The target was the DNA/RNA-binding protein Alba from Thermoprotei.

Target sequence: MSMEESRITIGNKPILDYIVSIAILFNQGVKRIVIRGKGDNISKAVAVYNAIKERMGDAVKLSDVRIGSENRKGKLTSFIEIVIERIM

Starting antibody Fv, numbered sequentially along each chain: VH: QVQLVQSGAEVKKPGASVKVSCKASGYTFTSYGMHWVRQAPGQGLEWMGEIYPYRGRTNYNEKFKSRVTMTRDTSTSTVYMELSSLRSEDTAVYYCARMQLLFRFDLWGQGTTVTVSS VL: DIQMTQSPSSLSASVGDRVTITCRASQGYSHGFAWYQQKPGKAPKLLIYSASTLQTGVPSRFSGSGSGTDFTFTISSLQPEDIATYYCQQYYNDVATFGQGTKLEIK

This is the structural model for those sequences.
Amino acid sequence: MSMEESRITIGNKPILDYIVSIAILFNQGVKRIVIRGKGDNISKAVAVYNAIKERMGDAVKLSDVRIGSENRKGKLTSFIEIVIERIM
Amino acid sequence: QVQLVQSGAEVKKPGASVKVSCKASGYTFTSYGMHWVRQAPGQGLEWMGEIYPYRGRTNYNEKFKSRVTMTRDTSTSTVYMELSSLRSEDTAVYYCARMQLLFRFDLWGQGTTVTVSS
Amino acid sequence: DIQMTQSPSSLSASVGDRVTITCRASQGYSHGFAWYQQKPGKAPKLLIYSASTLQTGVPSRFSGSGSGTDFTFTISSLQPEDIATYYCQQYYNDVATFGQGTKLEIK
């Protein structure tokens, strides 16, 4: 596990499961987390970020948002990456 | 240094309302959820609901949802819990408690005794 | 709604005894699980979180284990100051739920 940065890819689990994963990483000292959502999971990635921000307020900073598309097996899929940082 | 200090004891008649305050100090008020837990005499702990001080979003236990209102004042780092239409079974000690990451209550107020009697 | 059932509801033990309290949840999916100690007239005090992690400053004679629906709290060697009521707590689907409590007394 990287103490500098970790990635959480949003899939089929409930939003609270991703919040738990993020909380575990922060409790272990990870400073930066990338919340990644592709295709139908883009809106869910935003919802996970909103839920984290609601709970932590200014203890978490939105440091970057990346949007784009990737070609995988000939299929173009949109994505979002939401980068958050733990503020001391 | 890090603490939650609650308002003093209240005696109320049935049908009245009570508003209990909980003042936080020594930590960043808006970065943790604040919860209310009550305990009737000789009974266990009963979760009433929560408020996220950052934007004031609330989430209430269904049992209390029609009678409870939680608010906060970020300028004084204070949360309020108001319970209306009081009954004798609402006699209890009311605690505020901070919820830490990983969903645990690591900091508790001293409790506020509310007595509802005719 | 999640129901939390502690066993036993009360117990008496001697100083030095190993004490075990169990907690059973009505559903097997937990986003958080904790144990609290409450002495008469005082607010609860957090002892264990995430089922087995000891809160800072809590003596090592306290421990916890379990997953799913079955959780166990242990005092390895009971001390006189451990007289209290003990509560388990689960967090699931934005709801915190407490067990009914276990009252621990010294024989």
């Amino acid at each position: 596990m990287s103490m500098e940065e970790s990635r959480i890819t949003i899939g089929n689990k409930p939003i609270l499961d991703y919040i738990v994963s993020i909380a575990i990483l922060f409790n272990q000292g990870v400073k930066r987390i990338v919340i990644r959502g592709k295709g139908d999971n883009i809106s869910k990635a935003v919802a996970v970020y909103n839920a984290i921000k609601e709970r932590m307020g200014d203890a978490v900073k939105l440091s970057d948002v990346r949007i784009g598309s990737e070609n995988r097996k000939g299929k173009l899929t949109s994505f979002i990456e939401i980068v958050i940082e733990r503020i001391m | 240094q890090v603490q939650l200090v609650q308002s003093g004891a209240e005696v109320k008649k049935p049908g009245a309302s009570v508003k209990v305050s909980c003042k936080a100090s020594g930590y960043t008020f808006t970065s943790y959820g604040m919860h209310w837990v009550r305990q009737a005499p000789g009974q266990g702990l009963e979760w009433m609901g929560e408020i996220y001080p950052y934007r004031g979003r609330t989430n209430y236990n269904e049992k209390f949802k029609s009678r409870v209102t939680m608010t906060r004042d970020t300028s004084t780092s204070t949360v309020y819990m108001e319970l209306s239409s009081l009954r004798s079974e609402d006699t209890a000690v009311y605690y505020c408690a901070r919820m830490q990451l990983l969903f645990r209550f690591d900091l508790w107020g001293q409790g506020t005794t509310v007595t509802v009697s005719s | 709604d999640i129901q939390m059932t502690q066993s036993p509801s009360s117990l008496s033990a001697s100083v030095g005894d190993r004490v075990t309290i169990t907690c059973r949840a009505s559903q097997g999916y937990s986003h958080g699980f904790a144990w609290y100690q409450q002495k008469p007239g005082k607010a609860p005090k957090l002892l264990i979180y995430s089922a087995s992690t000891l809160q800072t400053g809590v003596p090592s004679r306290f421990s916890g284990s379990g997953s799913g629906t079955d959780f166990t709290f242990t005092i390895s060697s009971l001390q006189p100051e451990d007289i209290a009521t003990y509560y388990c707590q689960q967090y699931y689907n934005d709801v915190a739920t407490f067990g009914q409590g276990t009252k621990l007394e010294i024989k």

All structures and binding effects described here were predicted by a model, and experiments might show otherwise.

Trial 1 made H:L101->S and H:L102->N in CDR-H3 (H: and L: mark the binder's heavy and light chains, and target residues have no prefix). Both leucines had rested against A23, and H:L101 also against M56. With this pair, the binder ended up with worse predicted binding. The new side chains only grazed N27, the serine also A23. Lost hydrophobic contact, with no firm polar bond from either replacement, was the likely cost.

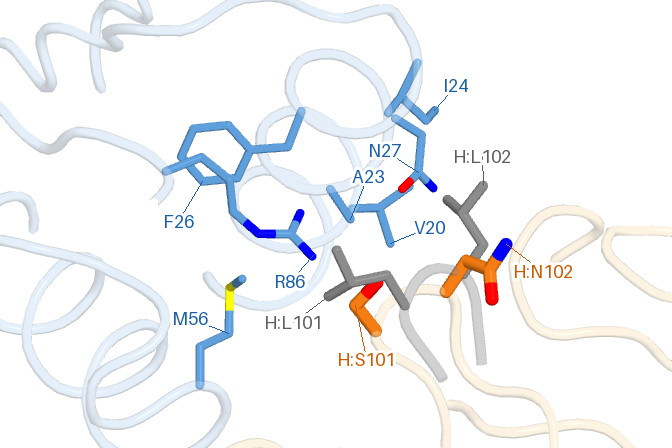
H:L101->S and H:L102->N near A23, N27 and M56, with old side chains gray, new ones orange and target residues blue. Throughout, dashed lines are the polar contacts of just the one model drawn; the discussion ignores those that don't recur across predictions.

Trial 2 made H:Y54->R and H:R55->N in CDR-H2. The tyrosine had lain against K53 and G57, while the arginine had brushed E54. The result was predicted to be a far looser binder than the incumbent, still the starting design. No reliable pose emerged. An arginine beside K53 may have been repelled, but neither mutation was tested alone.

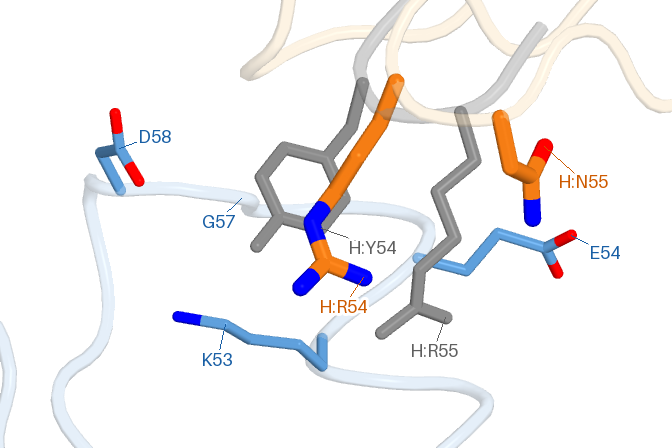
H:Y54->R and H:R55->N with K53, E54, G57 and D58.

Trial 3 combined H:T30->V and L:H31->Y. The threonine had lightly touched R55, M56 and G57, and the histidine had contacted L16 and V20 and hydrogen-bonded to D17. Once these were introduced, the modelled interaction weakened sharply. The binder could not be placed with confidence, so the cause stayed uncertain, though the larger tyrosine may have fitted poorly beside D17.

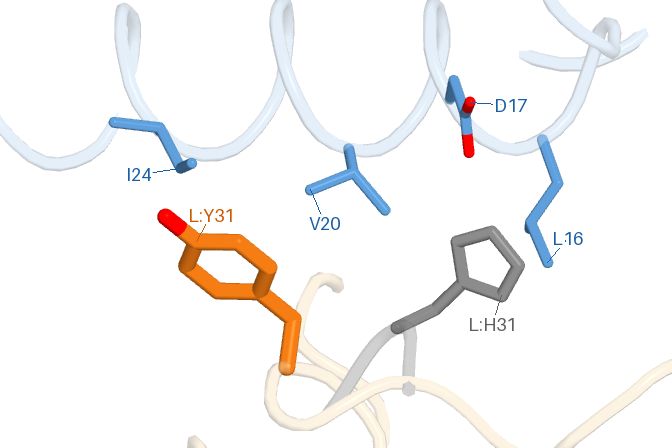
L:H31->Y with L16, D17, V20 and I24.

Trial 4 paired H:T30->I with H:Y52->D. The threonine had skimmed R55 through G57, and the tyrosine had leaned on E54 and R55, hydrogen-bonding to the latter. This binder ended up far worse in predicted binding. With no dependable pose, there was no sign that the aspartate could pair with R55, and no way to divide the blame.

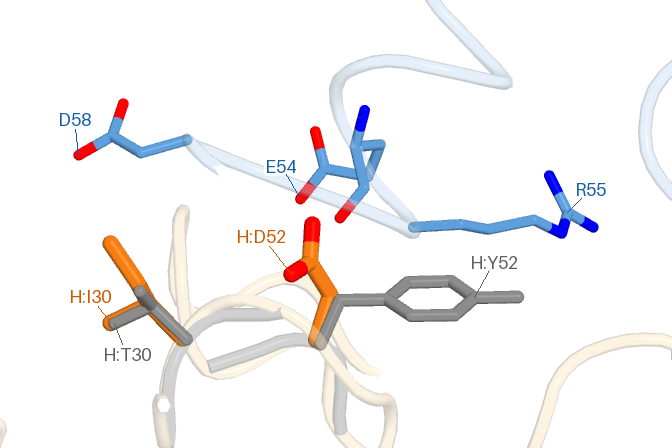
H:Y52->D and H:T30->I laid onto the earlier design's pose, with E54, R55 and D58.

Trial 5 made H:Y52->Q and L:H31->F, replacing the residues that had hydrogen-bonded to R55 and D17, respectively. The variant was computed to be a looser binder than the incumbent. Glutamine kept only the contact with E54, and phenylalanine only that with V20. Both hydrogen bonds went without compensation, which probably mattered, and a phenyl ring had no donor to offer D17.

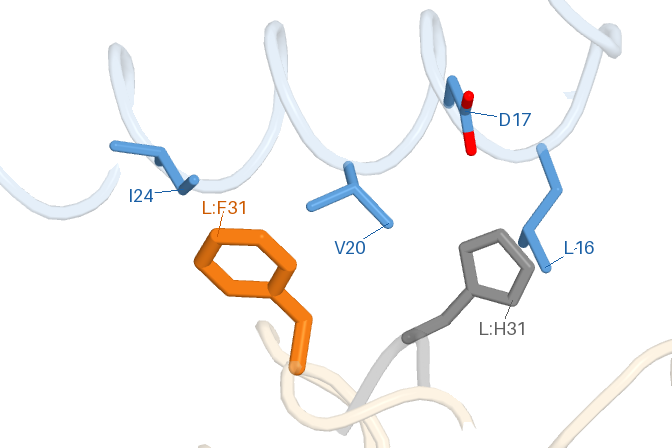
L:H31->F with L16, D17, V20 and I24.

Trial 6 made H:G33->T and H:L101->N. The glycine had scarcely reached R55, and the leucine had sat on A23 and M56. With both in place, the predicted interaction strengthened, and this design became the incumbent. The threonine pressed against R55, while the asparagine hydrogen-bonded to N27 and R86. H:T30 gained a hydrogen bond to D58, and H:S31 traded its bond to the M56 backbone for contact with A59. Position H:101 apparently accepted a polar side chain that reached partners, as the shorter serine had not, although the gain could not be assigned to either mutation.

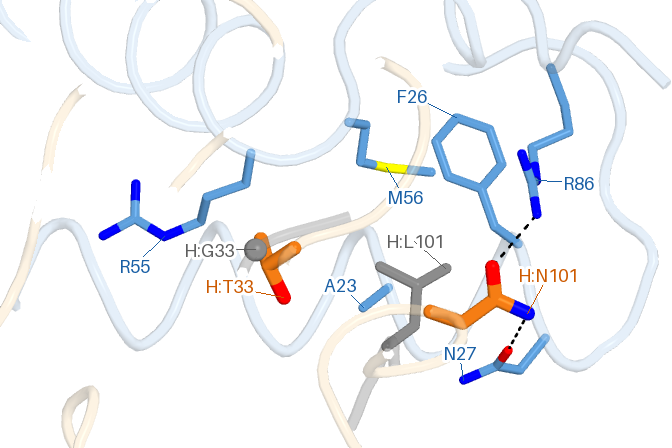
H:L101->N and H:G33->T with A23, N27, R55, M56 and R86.

Trial 7 made H:Q100->E, at a CDR-H3 residue with no lasting target contact. The binder ended up with better predicted binding and became the incumbent, now carrying H:T33, H:E100 and H:N101. The glutamate made no lasting contact either, so direct contacts did not explain the gain. Longer-range electrostatics or a change in loop shape were possible causes.

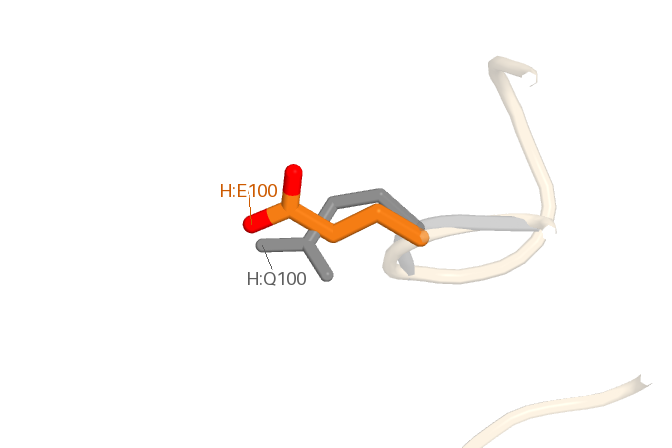
H:Q100->E, with no target residue close enough to draw.

Trial 8 made H:Y52->L alone, where the tyrosine had lain along E54 and R55 and hydrogen-bonded to R55. The resulting design was predicted to bind more loosely than the incumbent. Leucine still touched both residues but could not form the hydrogen bond, and H:Y54 left D58. Purely nonpolar bulk seemed a poor match for this charged patch.

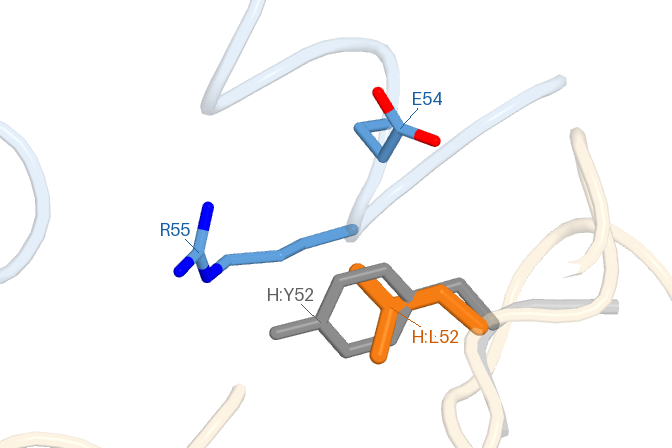
H:Y52->L with E54 and R55.

Trial 9 made H:T28->H in CDR-H1, where the threonine had only brushed D58. Once the histidine was introduced, the computed interaction weakened. It found no steady partner, and although H:L102 gained contact with M56, D58 lost both its hydrogen bond from H:T30 and its contact with H:Y54. This peripheral mutation may have acted by unsettling its neighbors.

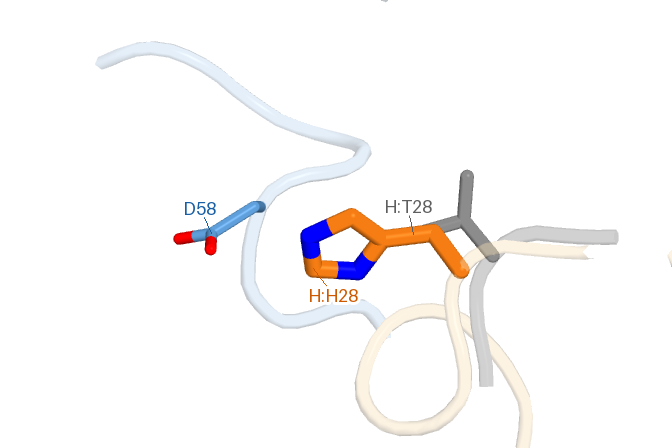
H:T28->H with D58.

Trial 10 combined H:Y52->L with L:Y91->W. The first tyrosine had engaged E54 and R55, while the second had no regular target contact. As for this pair, the binder ended up worse in the predictions. The tryptophan just reached R55, H:E50 formed a salt bridge with R55, and H:L102 met I19 and V20. These additions apparently did not offset the losses, which included the hydrogen bonds from H:Y52 to R55 and from H:T30 to D58.

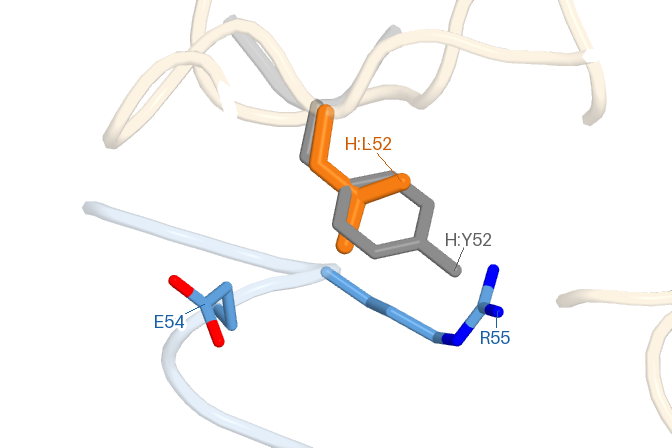
H:Y52->L with E54 and R55.

Trial 11 made H:S31->P. The serine had sat against A59 and hydrogen-bonded to its backbone. The variant was predicted to be a much looser binder than the incumbent, and it gave no trustworthy pose. Proline, lacking both a hydroxyl and a backbone NH, probably removed that bond and may also have distorted CDR-H1.

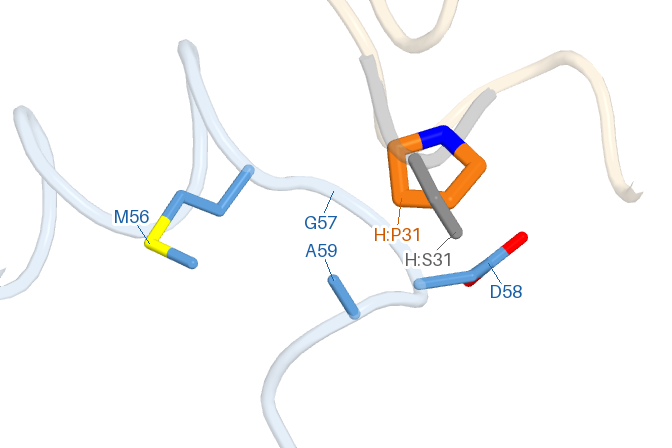
H:S31->P laid onto the earlier design's pose, with M56, G57, D58 and A59.

Trial 12 made L:D94->E in CDR-L3, where the aspartate had touched L16 and formed a salt bridge with R55. With the glutamate in place, the modelled interaction weakened. Both contacts survived, but H:R57 came close to the like-charged R55, and H:Y54 left D58. The longer side chain may have altered the geometry around R55, though the contacts gave no clear explanation.

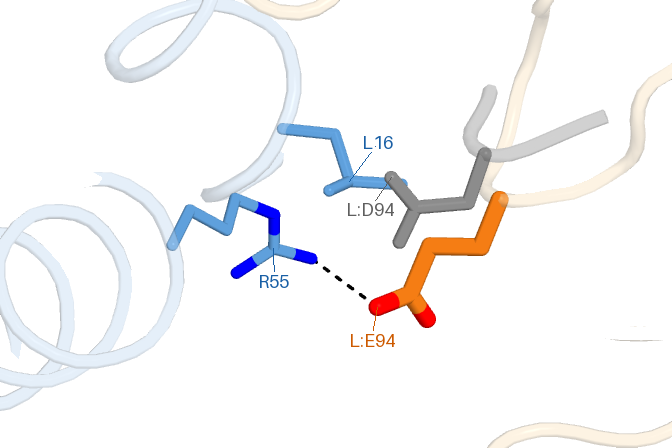
L:D94->E with L16 and R55.

Trial 13 made H:Y32->V and H:R55->N. The tyrosine had grazed the target's R55, and the binder's arginine had rested on E54. The binder ended up with far worse predicted binding. Valine still grazed R55 and asparagine hydrogen-bonded to E54, but H:S31 lost its bond to the A59 backbone and H:Y54 its contact with D58. Either a less supported CDR-H1 or the loss of positive charge near E54 could have been responsible.

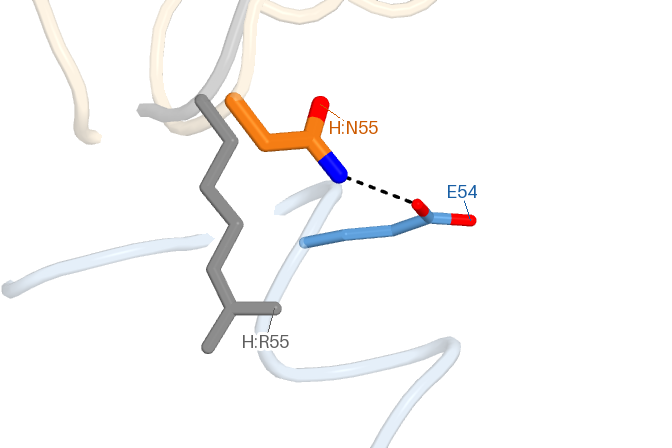
H:R55->N with E54.

Trial 14 made H:T30->Q and H:Y32->F. The threonine had hydrogen-bonded to D58, and the tyrosine had only skimmed R55. The result was predicted to be about as tight a binder as the incumbent, which was retained. H:Q30 bonded to D58 backbone to backbone, and the phenylalanine had no stable contact. H:P53 settled onto R55 and M56, while H:Y54 exchanged G57 and D58 for a backbone bond with E54. Gains and losses seemed to cancel.

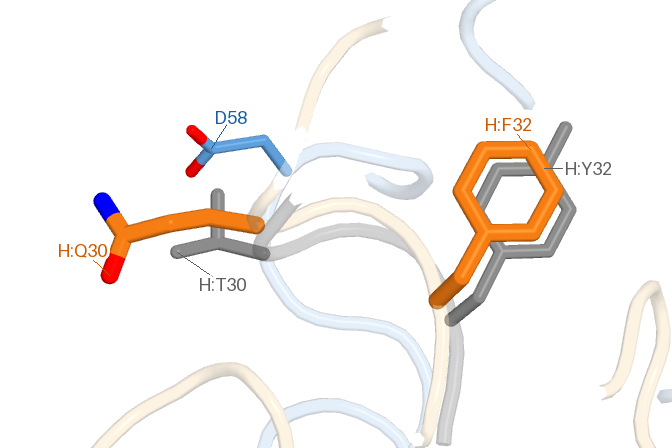
H:T30->Q and H:Y32->F with D58.

Trial 15 made H:M34->L, at a residue with no consistent target contact. Once it was introduced, the predicted interaction persisted essentially unaltered, and the mutation was not carried forward. Leucine also stayed off the target. H:P53 again met R55 and M56, while H:Y54 moved from D58 to E54, suggesting that CDR-H2 had more than one comparable way to sit.

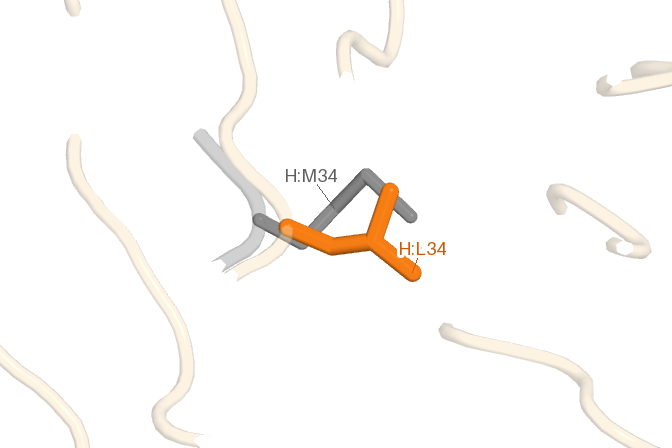
H:M34->L, with no target residue close enough to draw.

Trial 16 made H:N101->R and the framework mutation L:Y49->K. The asparagine had hydrogen-bonded to R86, and the tyrosine had lightly touched N27. This binder ended up with worse computed binding. The arginine lay on M56 but near R86, and the lysine had no steady partner. The pose shifted, and H:T30 and H:S31 lost their bonds to D58 and A59. Repulsion from R86 was a plausible cause, though the arginine was not tested alone.

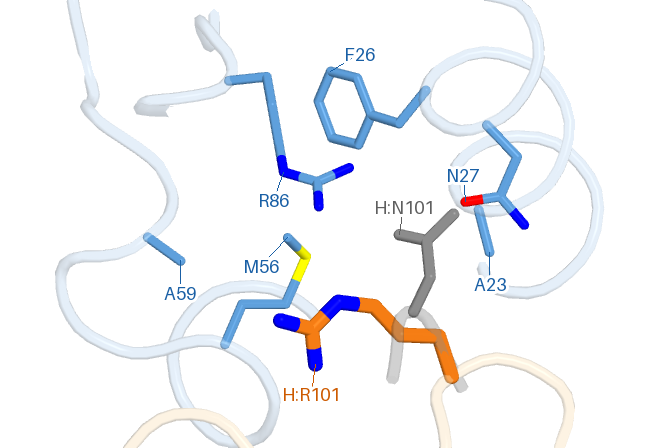
H:N101->R with N27, M56, A59 and R86.

Trial 17 made H:T33->S and H:Y52->G. Both old side chains had pressed on R55, and the tyrosine had also hydrogen-bonded to it and contacted E54. The variant was predicted to be a tighter binder than the incumbent and replaced it. Serine only brushed R55, and glycine E54, but H:P53 closed onto R55 and M56, and H:T30 onto D58. Removing the side chain at H:52 may have let the loops seat more closely, whereas leucine, glutamine and aspartate kept bulk without replacing tyrosine's interactions. This remained tentative, since the mutations came together and similar H:P53 contacts had earlier brought no net gain.

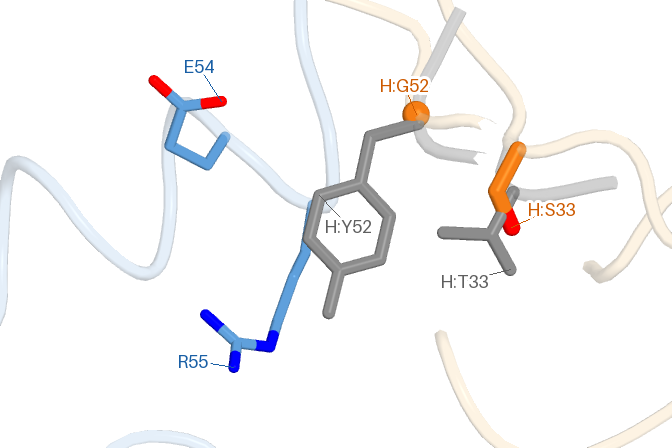
H:Y52->G and H:T33->S with E54 and R55.

The design from trial 17 was the best overall, with a confidently modelled interface and far better predicted binding than the start. Its net mutations were H:G33->S, H:Y52->G, H:Q100->E and H:L101->N.

Final design: VH: QVQLVQSGAEVKKPGASVKVSCKASGYTFTSYSMHWVRQAPGQGLEWMGEIGPYRGRTNYNEKFKSRVTMTRDTSTSTVYMELSSLRSEDTAVYYCARMENLFRFDLWGQGTTVTVSS VL: DIQMTQSPSSLSASVGDRVTITCRASQGYSHGFAWYQQKPGKAPKLLIYSASTLQTGVPSRFSGSGSGTDFTFTISSLQPEDIATYYCQQYYNDVATFGQGTKLEIK

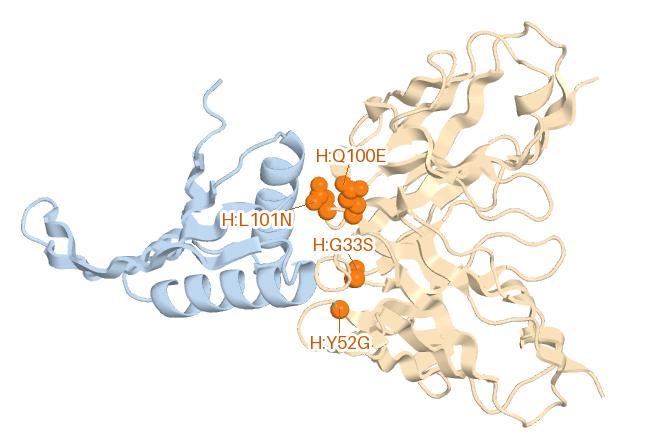
The whole final complex, with the target pale blue, the binder pale orange and side chains that differ from the start as orange spheres.

The predictions favored small hydrogen-bonding residues facing the target's loop, with H:T30 on D58 and H:S31 on the A59 backbone. They favored a neutral amide at H:101 for N27 and R86, glutamate over glutamine at H:100, and aspartate over glutamate at L:94 for the salt bridge with R55. Small residues at H:33 and H:52 were favored as a pair, leaving H:P53 to cover R55 through G57 and the aromatic H:Y54 to cover K53 and E54. In the final model, the hydrophobic H:L102 and H:F103 covered the patch formed by A23, I24 and M56, and H:R104 hydrogen-bonded to N27. L:Y29 supplied the hydrogen bond to D17 and lay on V20, with L:H31 on I24 and L:N93 on L16.

The predictions disfavored proline at H:31, histidine at H:28 and leucine at H:52, each tested alone. Paired mutations argued less firmly against arginine facing K53 or R86, asparagine at H:55, valine or isoleucine at H:30, valine at H:32, tyrosine or phenylalanine at L:31, and making both CDR-H3 leucines polar at once.